# Designing a minibinder for a Fagaceae protein

The target is a reverse transcriptase zinc-binding domain-containing protein from Fagaceae.

Target sequence: MQAYRVALDLQNKYPAEHSQARHDGSVWRKIWRLNVPPKVRTLLWRACSNILPTRENLQRRKVQIDPKCEICLQHPETTCHVLWECPFARDIWSVAGRRIQKSPTGTSDFFSLFRSMANRLSKQELESWAMVVWAIWGARNKFYFKKTQLQPLGIVEGAISMLNDFQRLIASQTTPCRRYQAYNLVTKN

Starting binder: DLTDDEEDKYGLQLMQLYTKYEHEYKSLDDLFAAVIKEFLKNNPDLEKSKRDELIKMFKKPAKEMFQ

A model of the two together, with the target as the first chain:
């Protein structure tokens, strides 16, 4: 019952009374409200729930795998490692902009990292941050399965370009006479 | 009414339960029923109005993720 144990551990980590919760929404509501492609929201849900298929999570699910990150060879591949802390991720973040690359204090997992960033960043900055997170996961997968190491600046520019294209498309479809079409494009995988 | 901290806490449990049962059921309705049953079993003291709101709130995201 590993999912039950993880849920209990997170309950102890985030007690309701001592949380810095804001009335402007839970983590889950903040993800739901991001104006980003649905696949990016899905990645964030999985990352914040600690259910991404990282090497550490696969080991917890009894897959016979070494949990060590195969990119840096120094640490277990946890969700927060591969998306934020790994030198591979830090190289990408270093070209992503000063506000979104700054580490908050006191975070130990991806859920707490996301919550801290959501409290500090504007909605638009958080959407850019989310796109880069998604792009890092894509770059990690290309390294593992295609042996391709993408360039950090290209990863960041591609992520932001995709965000801009998505948001322009949604904005053009939310004019008063085109509301129906907008919801179909937002939900497309 | 649910607080943000309560939504964070219980939402995590629900999402992890959906993942636990993701491959064990062929229909989303059966998946939802199994998750709801275990969620209630794990939280017997949760007020009915709060549990109903949580279940409703997380149904659409789960459908998006696990279809």

Structures and binding effects alike are computed, with a model's interface score standing in for measurement.

## The edge near target R46 and I51

What happens when the binder takes K20M in helix 1 and M65W in helix 3 together?

Result: This candidate underperforms the starting design in silico and is dropped. Position 20 has no lasting target contact either way. M65 packs against target W45 and R46, with a backbone hydrogen bond to R46, whereas W65 only rests against R46 and I51. The binder shifts, losing its L12 contact with target W28 and its Q16 hydrogen bond. Neither substitution can be blamed alone.

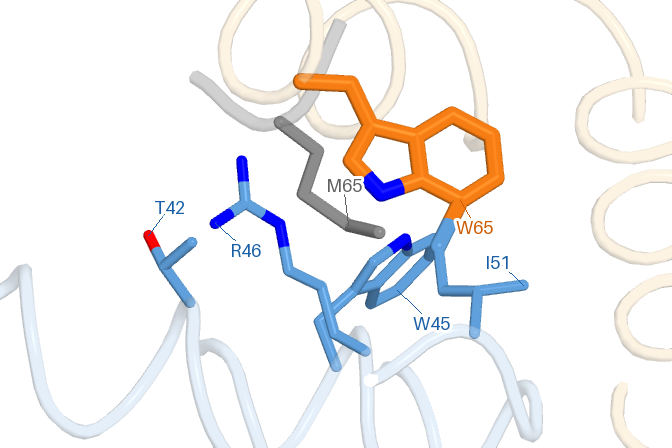
M65W near target T42, W45, R46 and I51, with the old side chain gray, the new one orange and target residues blue. Only one of the repeated predictions is pictured each time, with dashes for its possible hydrogen bonds; the discussion ignores those that don't recur across predictions.

How does E64W, in helix 3, compare?

Result: It is predicted to bind more weakly, so E64 stays. Tryptophan trades a salt bridge with target R41 for packing against W32 and R41. The binder moves and makes new contacts through E22 and M65, but its F58 leaves target W28 and W45, a possible cost of accommodating the ring.

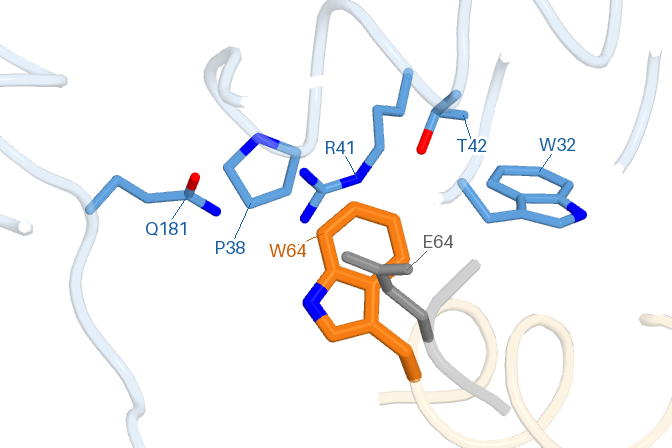
E64W near target W32, P38, R41 and T42, with the old binder laid onto the new pose.

## Helix 1 along target S49, R115 and W28

What does Q16R do?

Result: The candidate is level with the incumbent by the score and is not adopted. Although the binder shifts, arginine hydrogen-bonds to the backbone of target S49 just as glutamine does, so the two appear to do the same job.

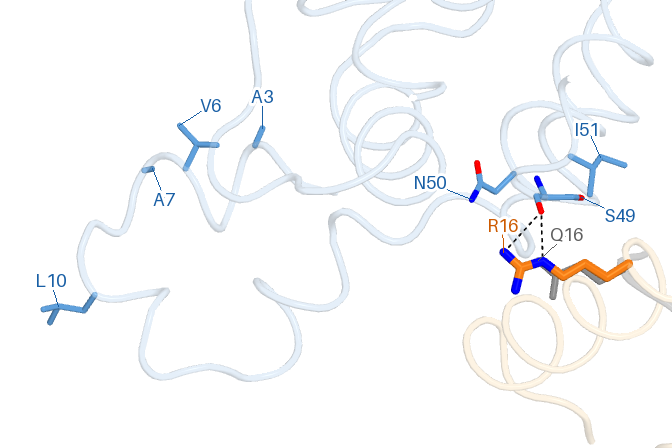
Q16R beside target L10, S49, N50 and I51.

And M15N, the neighbouring position?

Result: This candidate outperforms the incumbent in silico and replaces it. Methionine only packs against target W45. Asparagine keeps that contact and adds a hydrogen bond to target S49 as the binder repositions. A short amide plausibly suits a spot where a hydroxyl lies beside an aromatic ring.

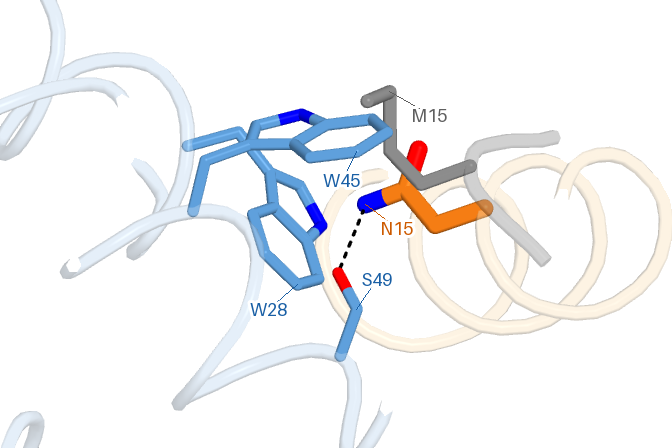
M15N with target W28, W45 and S49.

With N15 in place, what is the effect of D8N?

Result: Predicted binding weakens, and D8 stays. Aspartate packs against target S26, V27 and F111, makes hydrogen bonds involving the backbone at V27 and W28, and forms a salt bridge with R115. Asparagine preserves the hydrogen bonds but loses the salt bridge and V27 packing. Since the two are similar in shape, charge is the likely difference.

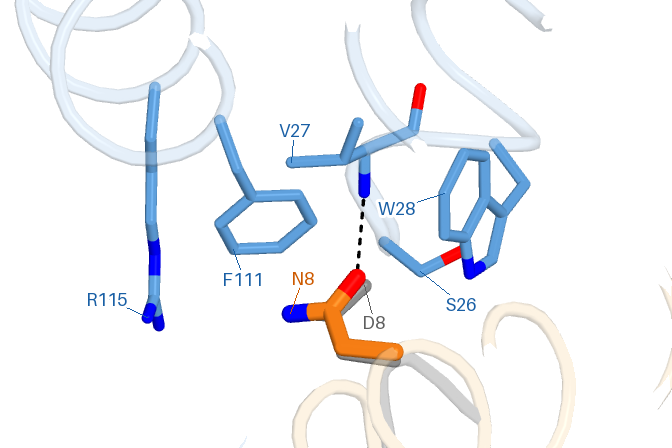
D8N among target S26, V27, W28, F111 and R115.

What about D8F at the same position?

Result: It is far inferior by the score and is discarded. The model cannot place this binder with confidence, so there are no new contacts to interpret. Phenylalanine has neither aspartate's charge nor its hydrogen-bonding oxygens, and its bulk may also be hard to fit.

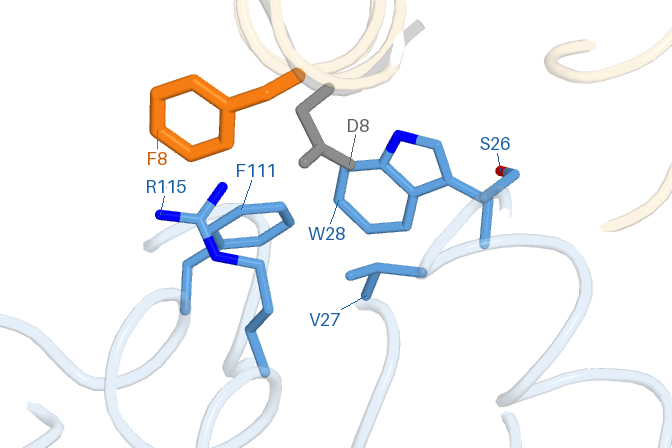
D8F with target S26, V27, W28, F111 and R115.

## The tryptophan patch

How does the binder fare with G11Y in helix 1?

Result: It underperforms by a wide margin in silico, so G11 remains. Glycine only grazes target W28. Tyrosine packs against W28 and W45 and hydrogen-bonds to W45, but binder E7 loses its backbone hydrogen bond with W28. The added contacts do not explain the decline; perhaps the helix needs a tiny residue here to sit close.

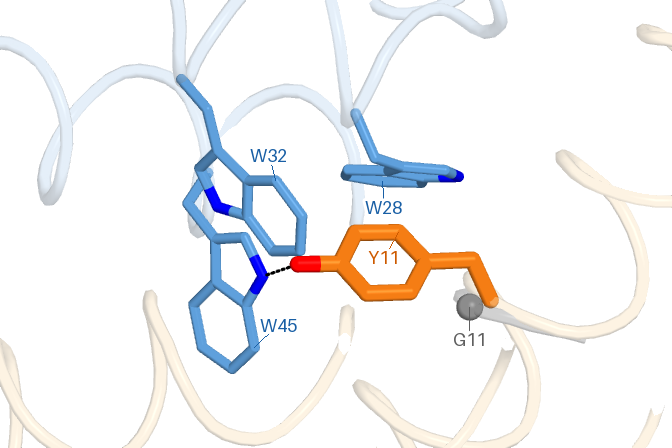
G11Y facing target W28, W32 and W45.

What follows from P61F in helix 3?

Result: The candidate is predicted to bind more tightly and becomes the incumbent. Proline touches target W32 and W45, while phenylalanine reaches W28 and R29 as well. The ring probably covers this aromatic surface more fully, and removing proline may also help the helix. The gain comes despite binder E64 losing its salt bridge with target R41.

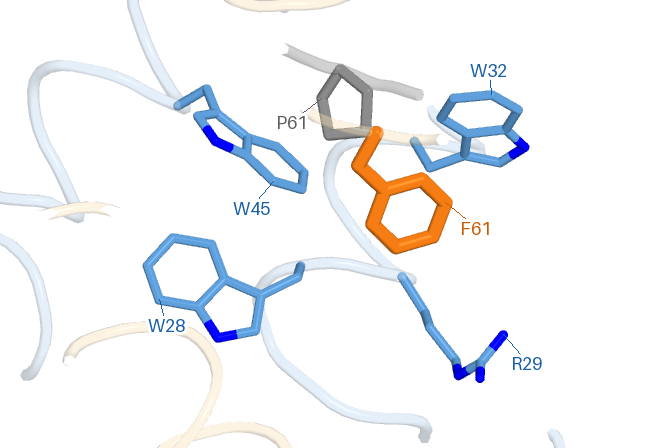
P61F against target W28, R29, W32 and W45.

## The two ends of helix 1

With N15 and F61 carried forward, what does T19L change?

Result: It is inferior by the score, and T19 is retained. Threonine packs against target I51, and leucine touches both I51 and R61. The contacts offer no clear reason for the decline.

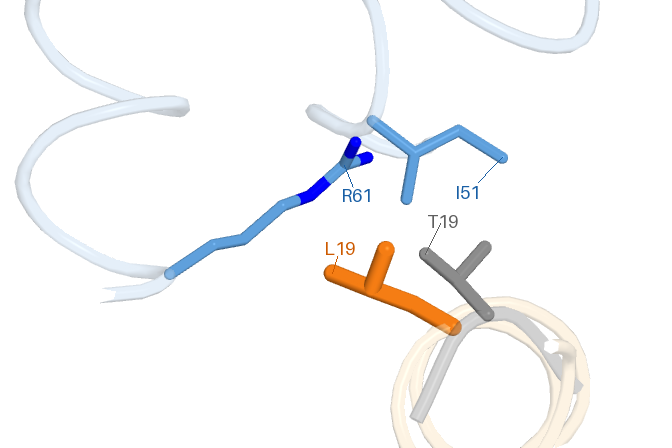
T19L beside target I51 and R61.

Does D4E, near the start of the helix, make a difference?

Result: Predicted binding is essentially unchanged, and the incumbent stands. Both acidic residues lie against target G25 and hydrogen-bond to its backbone, so this loop seems to tolerate the extra length.

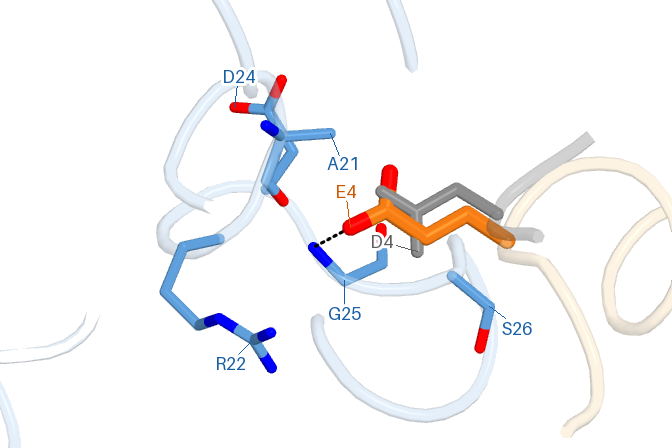
D4E by the target loop, including R22, D24, G25 and S26.

## Around target R29 and W32

How do E7Q in helix 1 and F61G in helix 3 perform together?

Result: The pair is predicted to bind much more weakly and is rejected. Q7 keeps glutamate's contacts with target S26 and W28 but loses the salt bridge and packing with R29. G61 has no lasting target contact, giving up everything phenylalanine does at W28, R29, W32 and W45. Both losses could matter, and their shares cannot be separated.

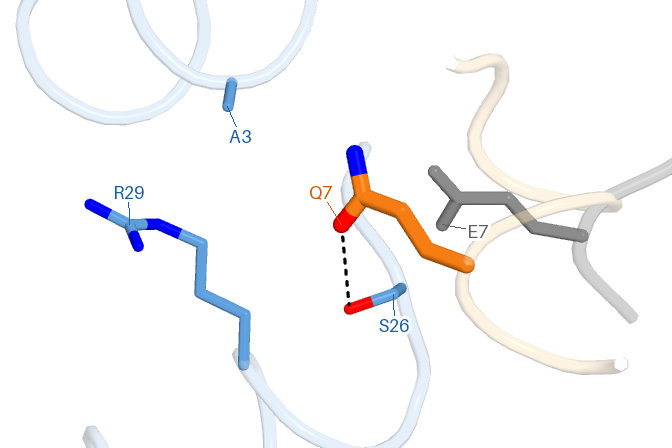
E7Q near target S26 and R29.

What does E64L bring to helix 3?

Result: The candidate underperforms in silico, so E64 stays. In this incumbent, glutamate packs against target W32; leucine touches R41 instead, and binder E53 gains a salt bridge with target R29. E64 has no salt bridge to lose here, but the results with leucine and tryptophan both suggest that an acidic residue suits the neighbourhood of R41.

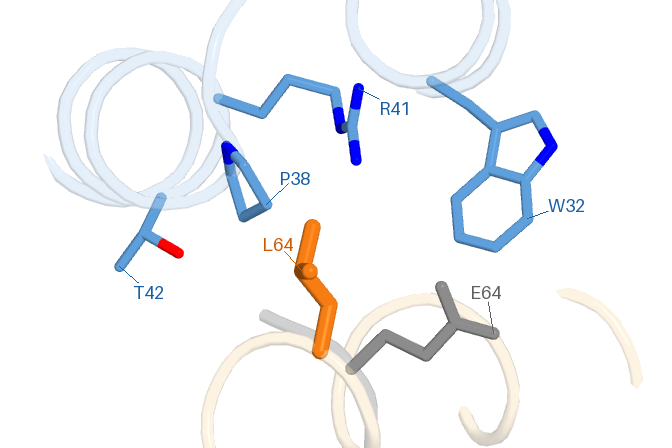
E64L among target W32, P38, R41 and T42.

## Helix 1 by the target's G25 loop and F111

What is the effect of D4M?

Result: It is superior by the score, and M4 joins N15 and F61 in the incumbent. Methionine gives up the hydrogen bond to target G25 and packs against both G25 and S26, while binder D5 loses a salt bridge with target R115. Broader packing may help, though the contacts do not fully account for the gain.

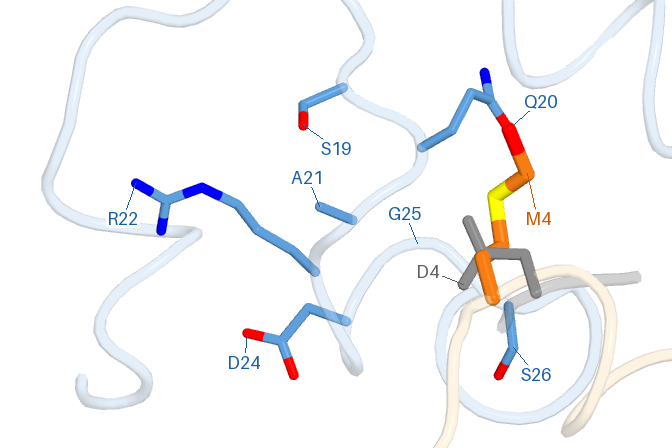
D4M beside target R22, D24, G25 and S26.

How does the isomer swap L12I turn out?

Result: Predicted binding is much weaker, and L12 is kept. Leucine packs against target W28 and S49; isoleucine keeps W28 but exchanges S49 for F111. With size and hydrophobicity nearly equal, shape is the likely cause, since isoleucine branches closer to the backbone.

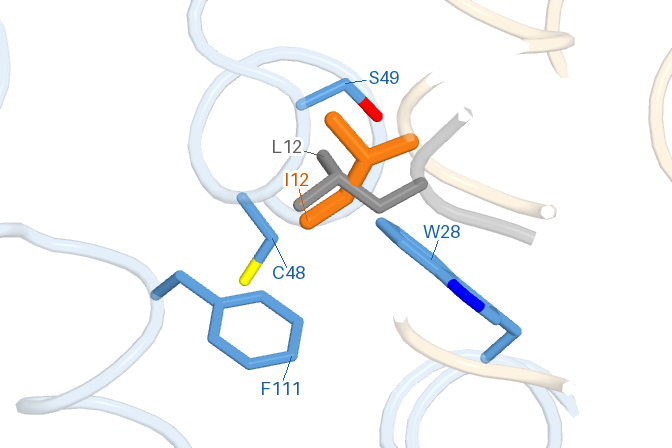
L12I among target W28, C48, S49 and F111.

What does D8N do now that F61 and M4 are present?

Result: This time it is far inferior by the score, and D8 stays. The salt bridge with target R115 and the V27 packing disappear again. Helix 3 changes too: binder M65 gains target T42 but leaves W32 and R41, and binder F66 leaves target W45. These distant losses may explain the larger penalty.

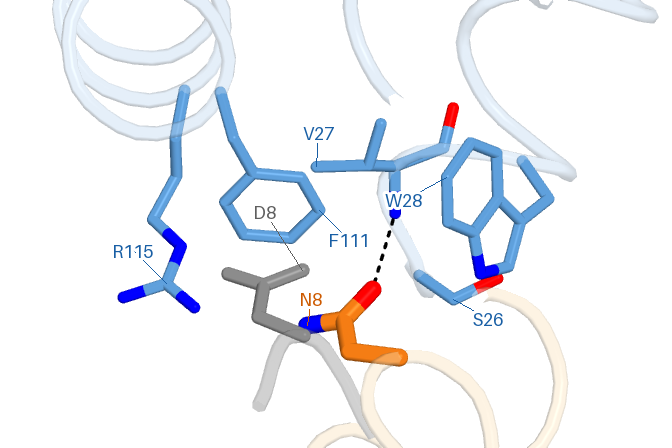
D8N with target S26, V27, W28, F111 and R115.

## Target G25 and R46

What happens when M4D in helix 1 is combined with M65Y in helix 3?

Result: The candidate outperforms the incumbent in silico, and both substitutions are kept. The restored D4 packs against target G25 and S26, as methionine does. M65 touches target W32, R41 and W45, whereas Y65 packs against T42, W45 and R46 and hydrogen-bonds to R46. Elsewhere, binder Y18 reaches target W45, M57 reaches target W28, and E53 pairs with target R29, while binder F66 leaves target W45 and I51. Tyrosine's ring and hydroxyl plausibly suit this partly polar edge, but neither substitution is tested alone.

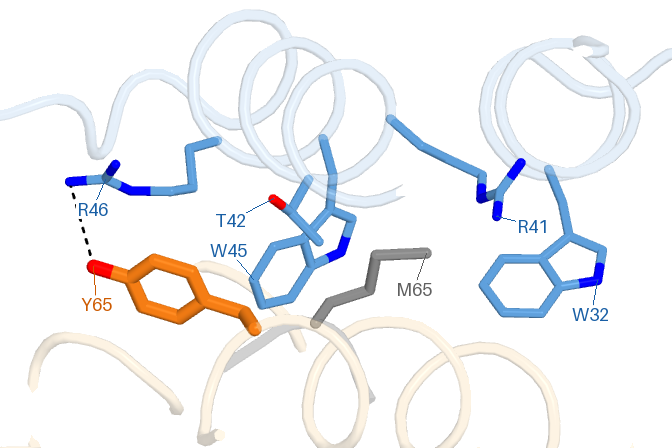
M65Y among target W32, R41, T42, W45 and R46.

## What this target wants from a binder

The best design carries M15N, P61F and M65Y. It is predicted to bind much more tightly than the starting design, with a confidently modelled interface.

Final binder: DLTDDEEDKYGLQLNQLYTKYEHEYKSLDDLFAAVIKEFLKNNPDLEKSKRDELIKMFKKFAKEYFQ

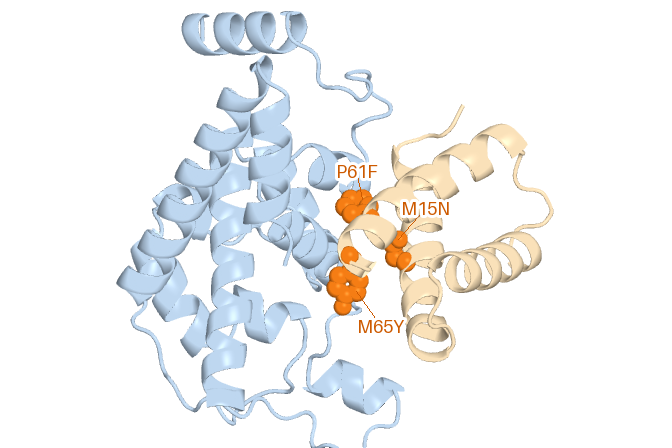
The whole final complex, target pale blue and binder pale orange, with side chains that differ from the start shown as orange spheres.

The predictions favor covering target W28, W32 and W45 with well-fitted side chains: an aromatic ring at binder position 61, leucine at 12 and glycine at 11. At binder position 15 they favor a short amide that can hydrogen-bond to target S49. Tyrosine at 65 fits beside target R46, although its support comes from a paired change.

Around this patch, acidic binder residues meet target arginines: D8 with R115, E64 with R41, and E7 and E53 with R29. The evidence is strongest for D8. Binder position 16 accepts glutamine or arginine, and position 4 tolerates aspartate, glutamate or methionine, with methionine ahead in single substitutions.

The predictions argue against removing the charge at binder position 8, and against tyrosine at 11, isoleucine at 12, leucine at 19, and leucine or tryptophan at 64. Extra contacts alone do not ensure tighter predicted binding; shape and charge have to match the site.